# Nanobody variants against a Tenacibaculum Roadblock/LAMTOR2 domain

The surface covered by this nanobody combines a partly hydrophobic stretch of loop and strand with a more polar region where a second loop leads into a helix. It belongs to a Roadblock/LAMTOR2 domain-containing protein from Tenacibaculum.

Target sequence: MNLEELYVNTKSRALLLINKEGLIVESYSGTDGDYTNEFSAVTKVVINMLDSFFTEVLMIDPLDEIIIKTKIHHFFIKKCDAEHVLCVISDKGVNTSLINLSLKKYLKEVK

Starting nanobody (VHH) sequence: QVQLQESGGGLVQPGSSLRLSCAASGFLFSKTNMHWVRQAPGKGPEWVSSIRHDGSEKNYATSVKGRFSISRDNPSKTLYLQMNSLRPEDSAVYYCAAGGVGYGGLLYGAYTKRGQGTQVTVSS

All structures and effects on binding are computed predictions, not measurements. Residues are numbered sequentially along each chain rather than by an antibody scheme. Each design is built on and compared with the best one so far, called the reference.

In the starting design, binder residues V2, F27 and A98 rest against target L23, while binder L28 lies along target I24, V25 and E26. Binder K31, T32 and N33, all in CDR1, gather around target N37, and H53 in CDR2 meets target T36.

## CDR1 and the target surface around L23, I24 and N37

Design 1 combines K31A and T32N in CDR1, and predicted affinity increases. Alanine gives up the lysine's salt bridge with target D34, but keeps a backbone hydrogen bond to target N37 and packs against target I24. At position 32, threonine leaned on target N37, whereas asparagine contacts target L23 and I24 and hydrogen-bonds to the I24 backbone. Hydrogen bonds from binder N33 to target E38 and from binder G100 to target N37 disappear.

A closer fit around target I24 plausibly outweighs these losses, although the two substitutions cannot be credited separately. Both carry forward in the new reference.

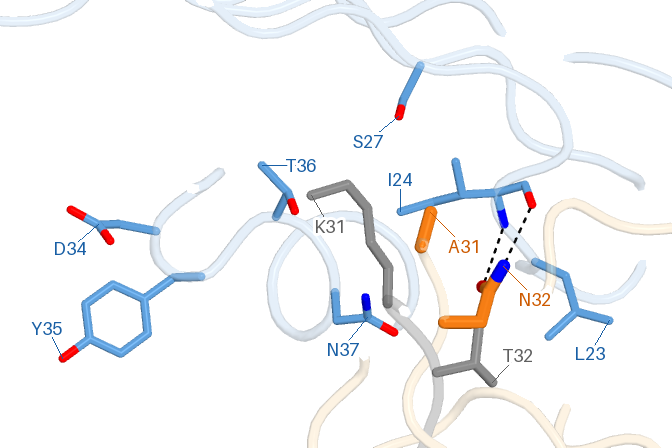
K31A and T32N beside target L23, I24, D34 and N37, with old side chains in gray, new ones in orange and target residues in blue. The close-ups each come from a single predicted structure, whose polar contacts are dashed; only those that persist from model to model count as bonds in the text.

Design 2 pairs N32T with Y111L in CDR3, and predicted binding is much weaker. The nanobody can no longer be placed reliably, so its new contacts are unknown. In the reference, binder Y111 only grazes target E21, while binder N32 bonds to the target backbone. Loss of the asparagine's amide, which reaches farther than a threonine hydroxyl, is therefore the likelier cause.

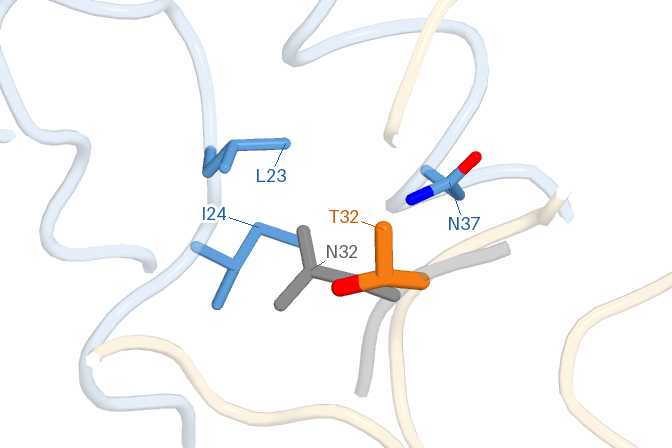
N32T with target L23, I24 and N37.

With F27V alone in CDR1, design 3 has lower predicted affinity. Both side chains contact target L23, but valine is much smaller and probably covers less of that leucine than the aromatic ring does. F27 stays.

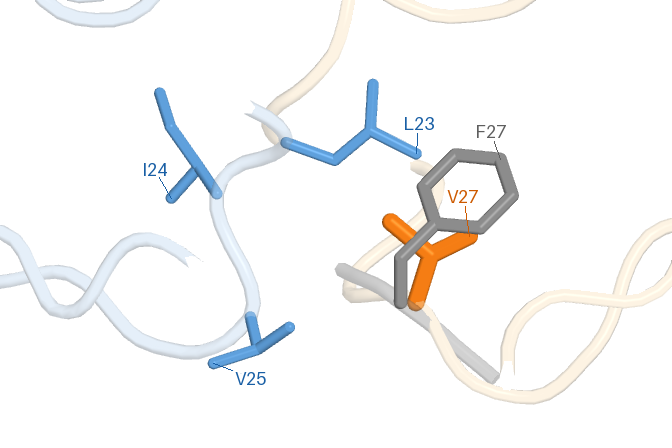
F27V next to target L23, I24 and V25.

Design 4 introduces A31Y and Y111H, and predicted affinity decreases sharply. Tyrosine at position 31 still meets target I24 and extends to target S27, but the backbone hydrogen bond to target N37 is gone. Histidine at 111 makes no consistent contact, where tyrosine brushed target E21. A bulky ring at 31 may push CDR1 out of position, though the second substitution could contribute.

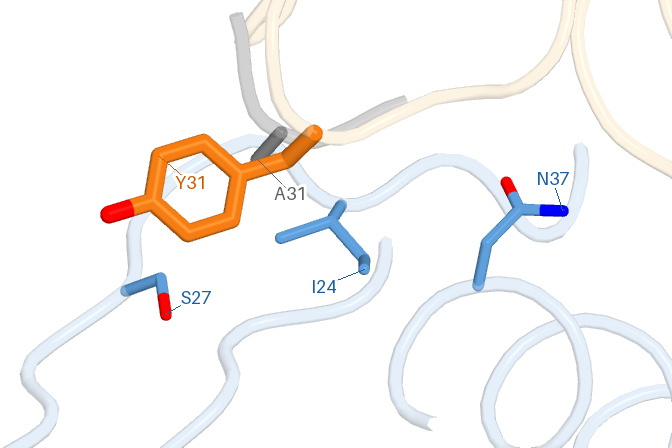
A31Y among target I24, S27 and N37.

Predicted binding is weaker for design 5, which carries A31S together with R52N in CDR2. Serine preserves both the packing on target I24 and the backbone bond to target N37, while asparagine loses the arginine's faint contact with target D34. These small changes do not clearly explain the result. A hydroxyl beside a hydrophobic isoleucine, or less positive charge near an aspartate, might be responsible.

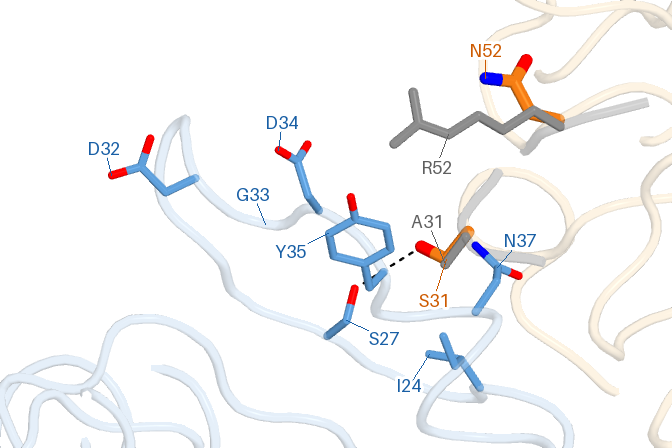
A31S and R52N with target residues including I24, D34 and N37.

Design 6 makes two CDR1 substitutions, F27R and N33G, and shows a large decrease in predicted affinity. No dependable binding geometry emerges. Arginine puts a charge where phenylalanine covered target L23. Glycine removes a side chain that packed against target N37 and may loosen the backbone that bonded to it. Either change could be disruptive, and design 1 remains the reference.

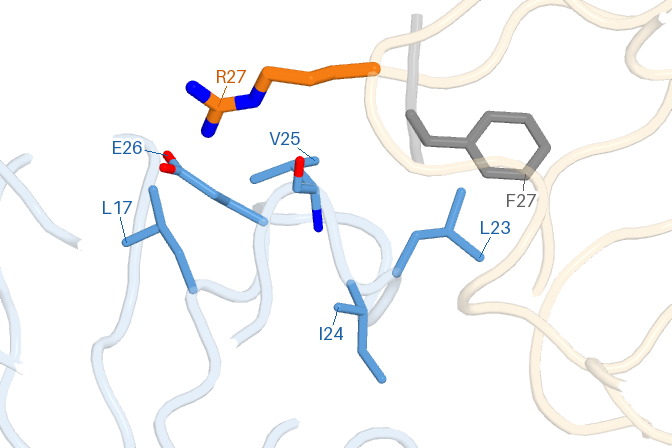
F27R, overlaid on the reference pose, near target L17, L23, I24 and V25.

## The strand at target V25 and the loop at target D34

In design 7, the single CDR1 substitution L28W strengthens predicted binding. Leucine touched target I24, V25 and E26 and shared a main-chain hydrogen bond with I24. Tryptophan retains only the V25 and E26 contacts. Binder A31 also stops packing on target I24, as does binder A98 on target L23. The contacts alone do not account for the gain, although the broad indole ring may cover this surface more effectively. This design becomes the reference.

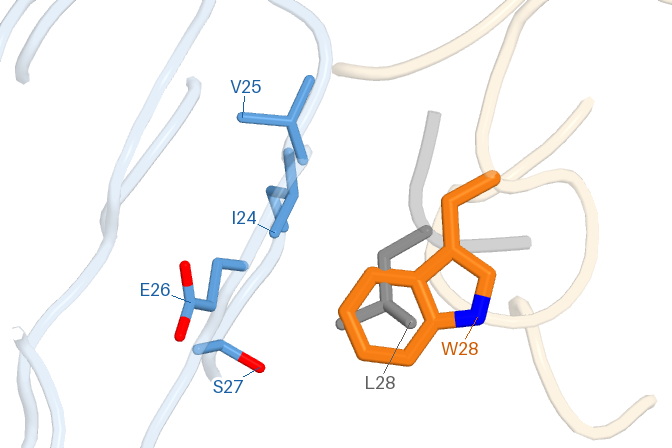
L28W along target I24, V25, E26 and S27.

Design 8 brings together W28N, H53Y and G102E, one in each CDR, and predicted affinity increases. Asparagine at 28 loses the contact with target E26 but stays against target V25 and hydrogen-bonds to its backbone. Histidine at 53 only skimmed target G33, T36 and N37, whereas the longer tyrosine packs on target D34 and hydrogen-bonds to it. Position 102 has no persistent contact before or after, and binder A31 regains its packing on target I24.

The new hydrogen bonds offer a reasonable explanation, but no substitution is tested alone. All three pass into the new reference.

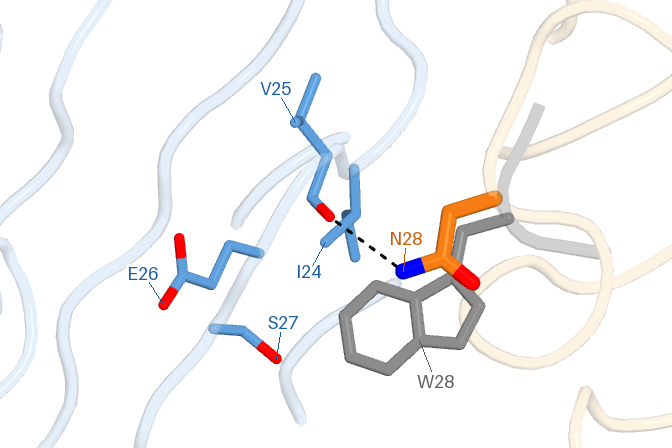
W28N beside target I24, V25, E26 and S27.

## The helix face and target E21

Design 9 combines N33Y with G100I and G109I in CDR3, and predicted binding is far weaker. The position of the nanobody becomes uncertain. In the reference, binder N33 packs on target N37 and makes a backbone hydrogen bond to it. Binder G100 lies lightly against target N37 and A41, and binder G109 against target G22, A41, K44 and V45. All three replacements add bulk close to the helix, so crowding is plausible, as is the loss of loop shapes that glycine allows.

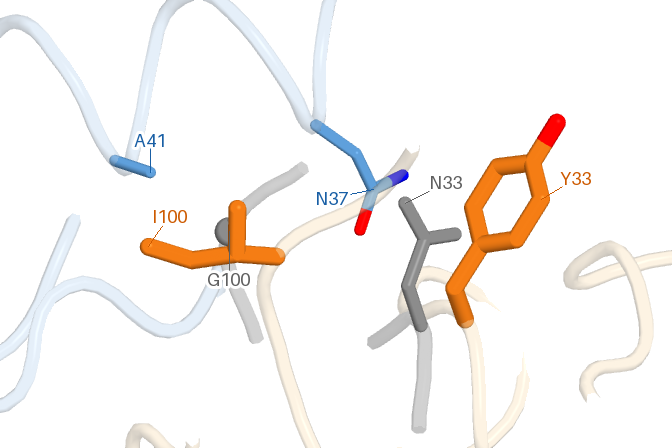
N33Y and G100I with target N37 and A41.

A31K, N32T and N33E together cause a steep fall in predicted affinity in design 10, which yields no trustworthy complex. The first two restore the starting residues at positions that now engage target L23, I24 and N37. The third puts a longer, charged side chain by target N37 and near the acidic target E38. The effect may reflect disruption of this whole CDR1 segment, and design 8 is retained.

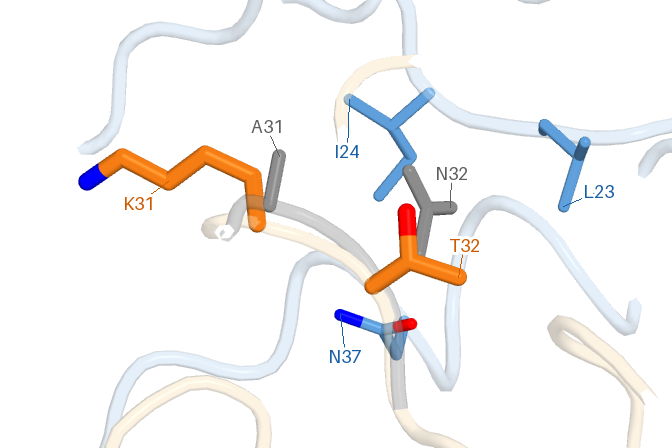
A31K and N32T, superimposed on the reference pose, with target L23, I24 and N37.

Design 11 carries R52K, Y108L and Y111L, and predicted affinity is essentially unchanged. Lysine at 52 only brushes target D34, where arginine bonded to the backbone. Position 108 in CDR3 stays at the fringe of target A41. Leucine at 111 replaces the tyrosine's packing on target E21 with glancing contacts to target E21, L23 and K44, and binder R114 gains a salt bridge with E21.

The reference is kept. Tolerance of Y111L here, although in a different background, supports N32T as the main liability in design 2.

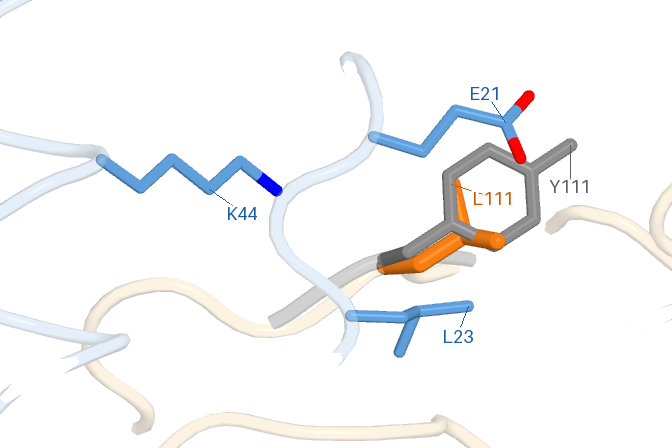
Y111L near target E21, L23 and K44.

Y111E alone, in design 12, leaves predicted binding about the same. Glutamate maintains the contact with target E21 and forms a salt bridge with target K44, and binder R114 again pairs with E21. Salt bridges on a protein surface often return little more than it costs to strip water from their charges, which may be the case here. The substitution is not carried forward.

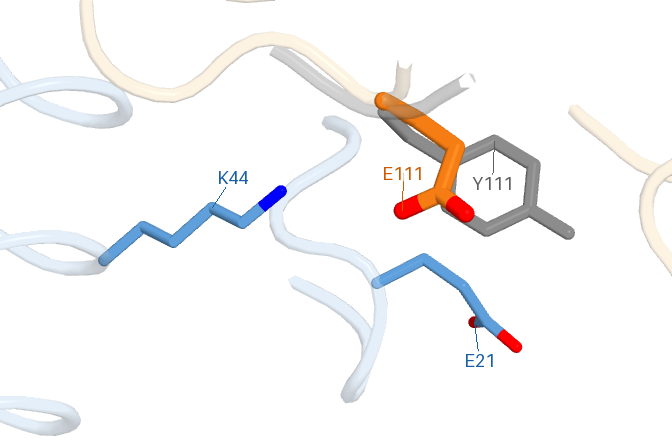
Y111E with target E21 and K44.

## Backbone contacts on the target and their surroundings

Design 13 pairs N32F with Y53R, and predicted affinity decreases greatly. The complex is too uncertain for contacts to be assigned. A phenylalanine side chain is hydrophobic enough for target L23 and I24, but it needs more room than asparagine and cannot bond to the I24 backbone. Arginine could in principle pair with target D34, yet need not reproduce the tyrosine's fit. Their separate effects are unresolved.

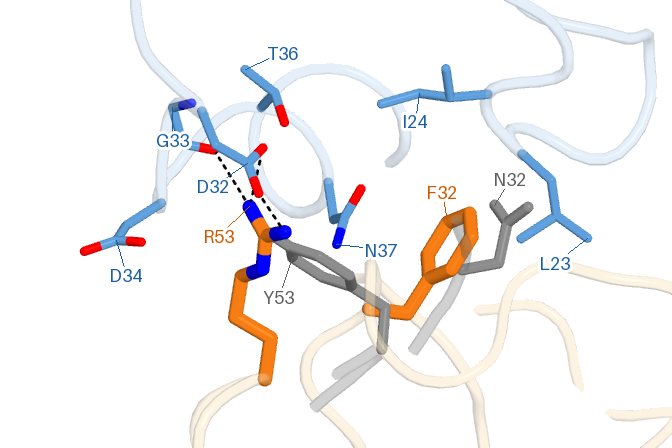
N32F and Y53R with target residues including L23, I24, D34 and N37.

The single substitution N28D weakens predicted binding in design 14. Aspartate still packs on target V25, but the hydrogen bond to the V25 backbone gives way to a main-chain bond with target I24. The two side chains have nearly the same shape, which points to chemistry: a carboxylate cannot donate a hydrogen bond as an amide can. Unlike the neutral leucine, tryptophan and asparagine, it may also be repelled by the nearby target E26.

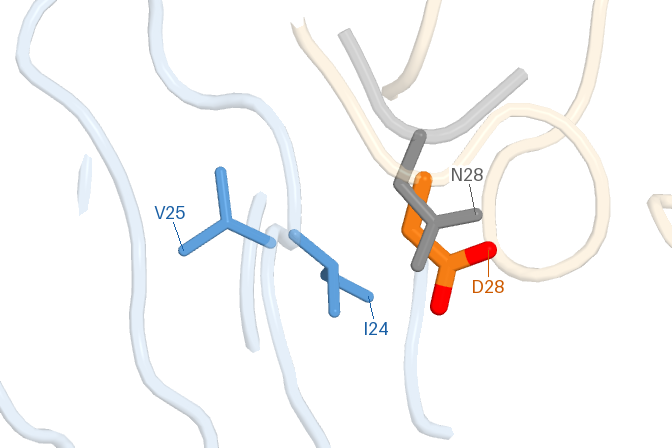
N28D against target I24 and V25.

Design 15 contains N32L, G100Y and A110W, and its predicted binding is much weaker, with no reliable placement on the target. Leucine resembles asparagine in size but lacks the amide to bond with the backbone of target I24. In CDR3, large rings replace G100, close to target N37 and A41, and A110, whose backbone bonds to target K44. A lost hydrogen bond, crowding at the helix or both could explain the result.

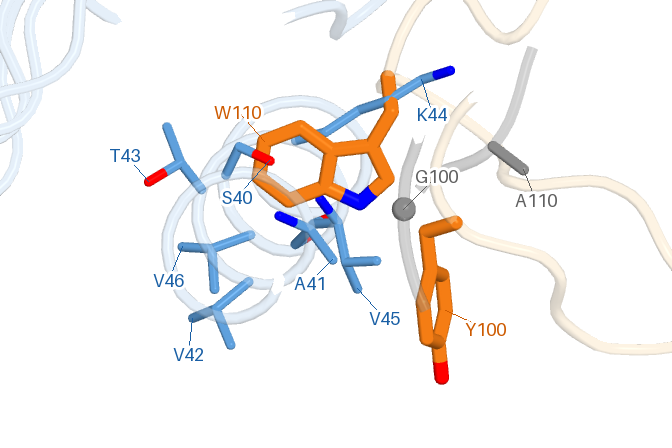
G100Y and A110W, laid over the reference pose, along target S40 to V46.

## CDR2 and CDR3 at target D34 and K44

Design 16 isolates R52K, and predicted affinity holds roughly steady. The arginine's hydrogen bond to the backbone of target D34 is exchanged for packing and a salt bridge with the same residue. Either long, positively charged side chain appears to suit this acidic loop, in agreement with design 11. The reference keeps R52.

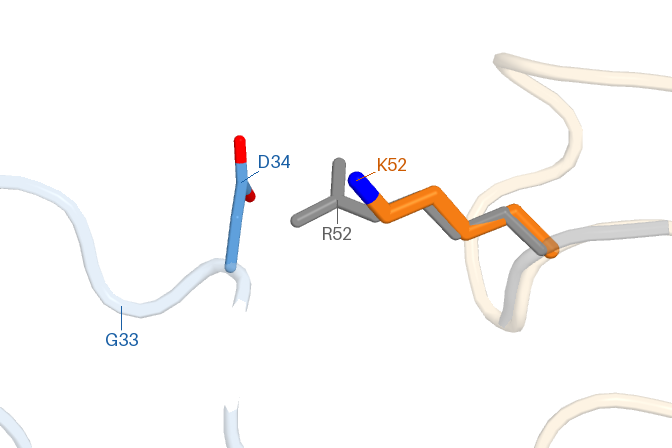
R52K beside target G33 and D34.

With Y53N and G109W, design 17 shows a large drop in predicted affinity. The shorter asparagine loses both the hydrogen bond and the packing with target D34, and only grazes target N37. Tryptophan packs on target K44 and N48, where glycine made only light contacts, and binder N33 gains a hydrogen bond to target N37. The added contacts do not compensate, perhaps because the hold on D34 matters more or because the indole displaces CDR3.

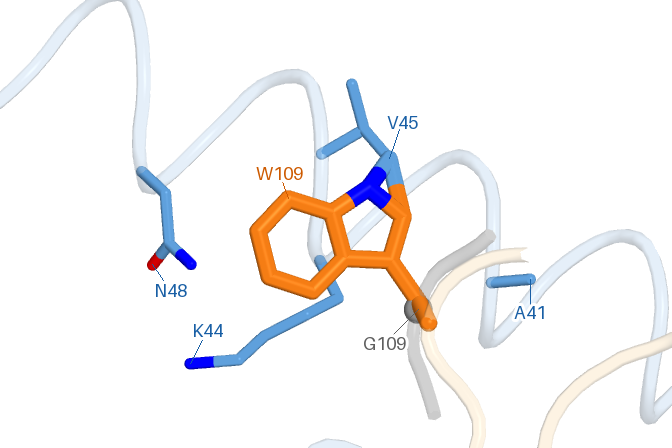
G109W with target A41, K44, V45 and N48.

## The complete interface

Design 8 is the best of the series, with far stronger predicted binding than the starting nanobody and a confidently modelled interface. It differs from the start by L28N, K31A, T32N, H53Y and G102E.

Final sequence: QVQLQESGGGLVQPGSSLRLSCAASGFNFSANNMHWVRQAPGKGPEWVSSIRYDGSEKNYATSVKGRFSISRDNPSKTLYLQMNSLRPEDSAVYYCAAGGVEYGGLLYGAYTKRGQGTQVTVSS

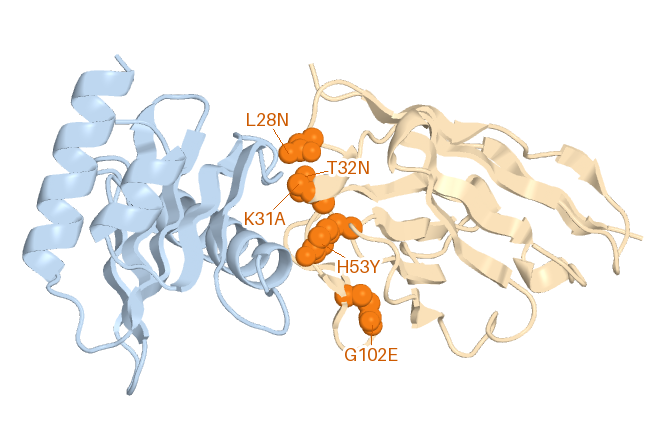
The whole final complex, with the target in pale blue, the binder in pale orange and side chains that differ from the start as orange spheres.

The predictions favor a binder whose CDR1 covers target L23, I24 and V25 while hydrogen-bonding to the backbone there. This means a large hydrophobic residue such as phenylalanine at binder position 27, a small nonpolar alanine at 31 and asparagine at 32, with N33 holding target N37. Every design that replaces N32 or N33 has much weaker predicted binding, though always with other substitutions present. At 28, tryptophan is preferred to leucine, and asparagine to aspartate.

Opposite target D34, the predictions favor tyrosine at binder position 53 and either arginine or lysine at 52. Along the helix, binder V101 packs on target N37 and E38, and the backbone of binder A110 bonds to target K44. Binder V2 and Y111 meet target E21, and position 111 accepts aromatic, aliphatic or acidic side chains.

The changes to avoid are a smaller side chain at 27 and a negative charge at 28. On the less direct evidence of combined substitutions, the predictions also disfavor a charge at 27 and added bulk at 31, 100, 109 or 110. Extra salt bridges around target E21 and K44 bring no clear gain in predicted affinity.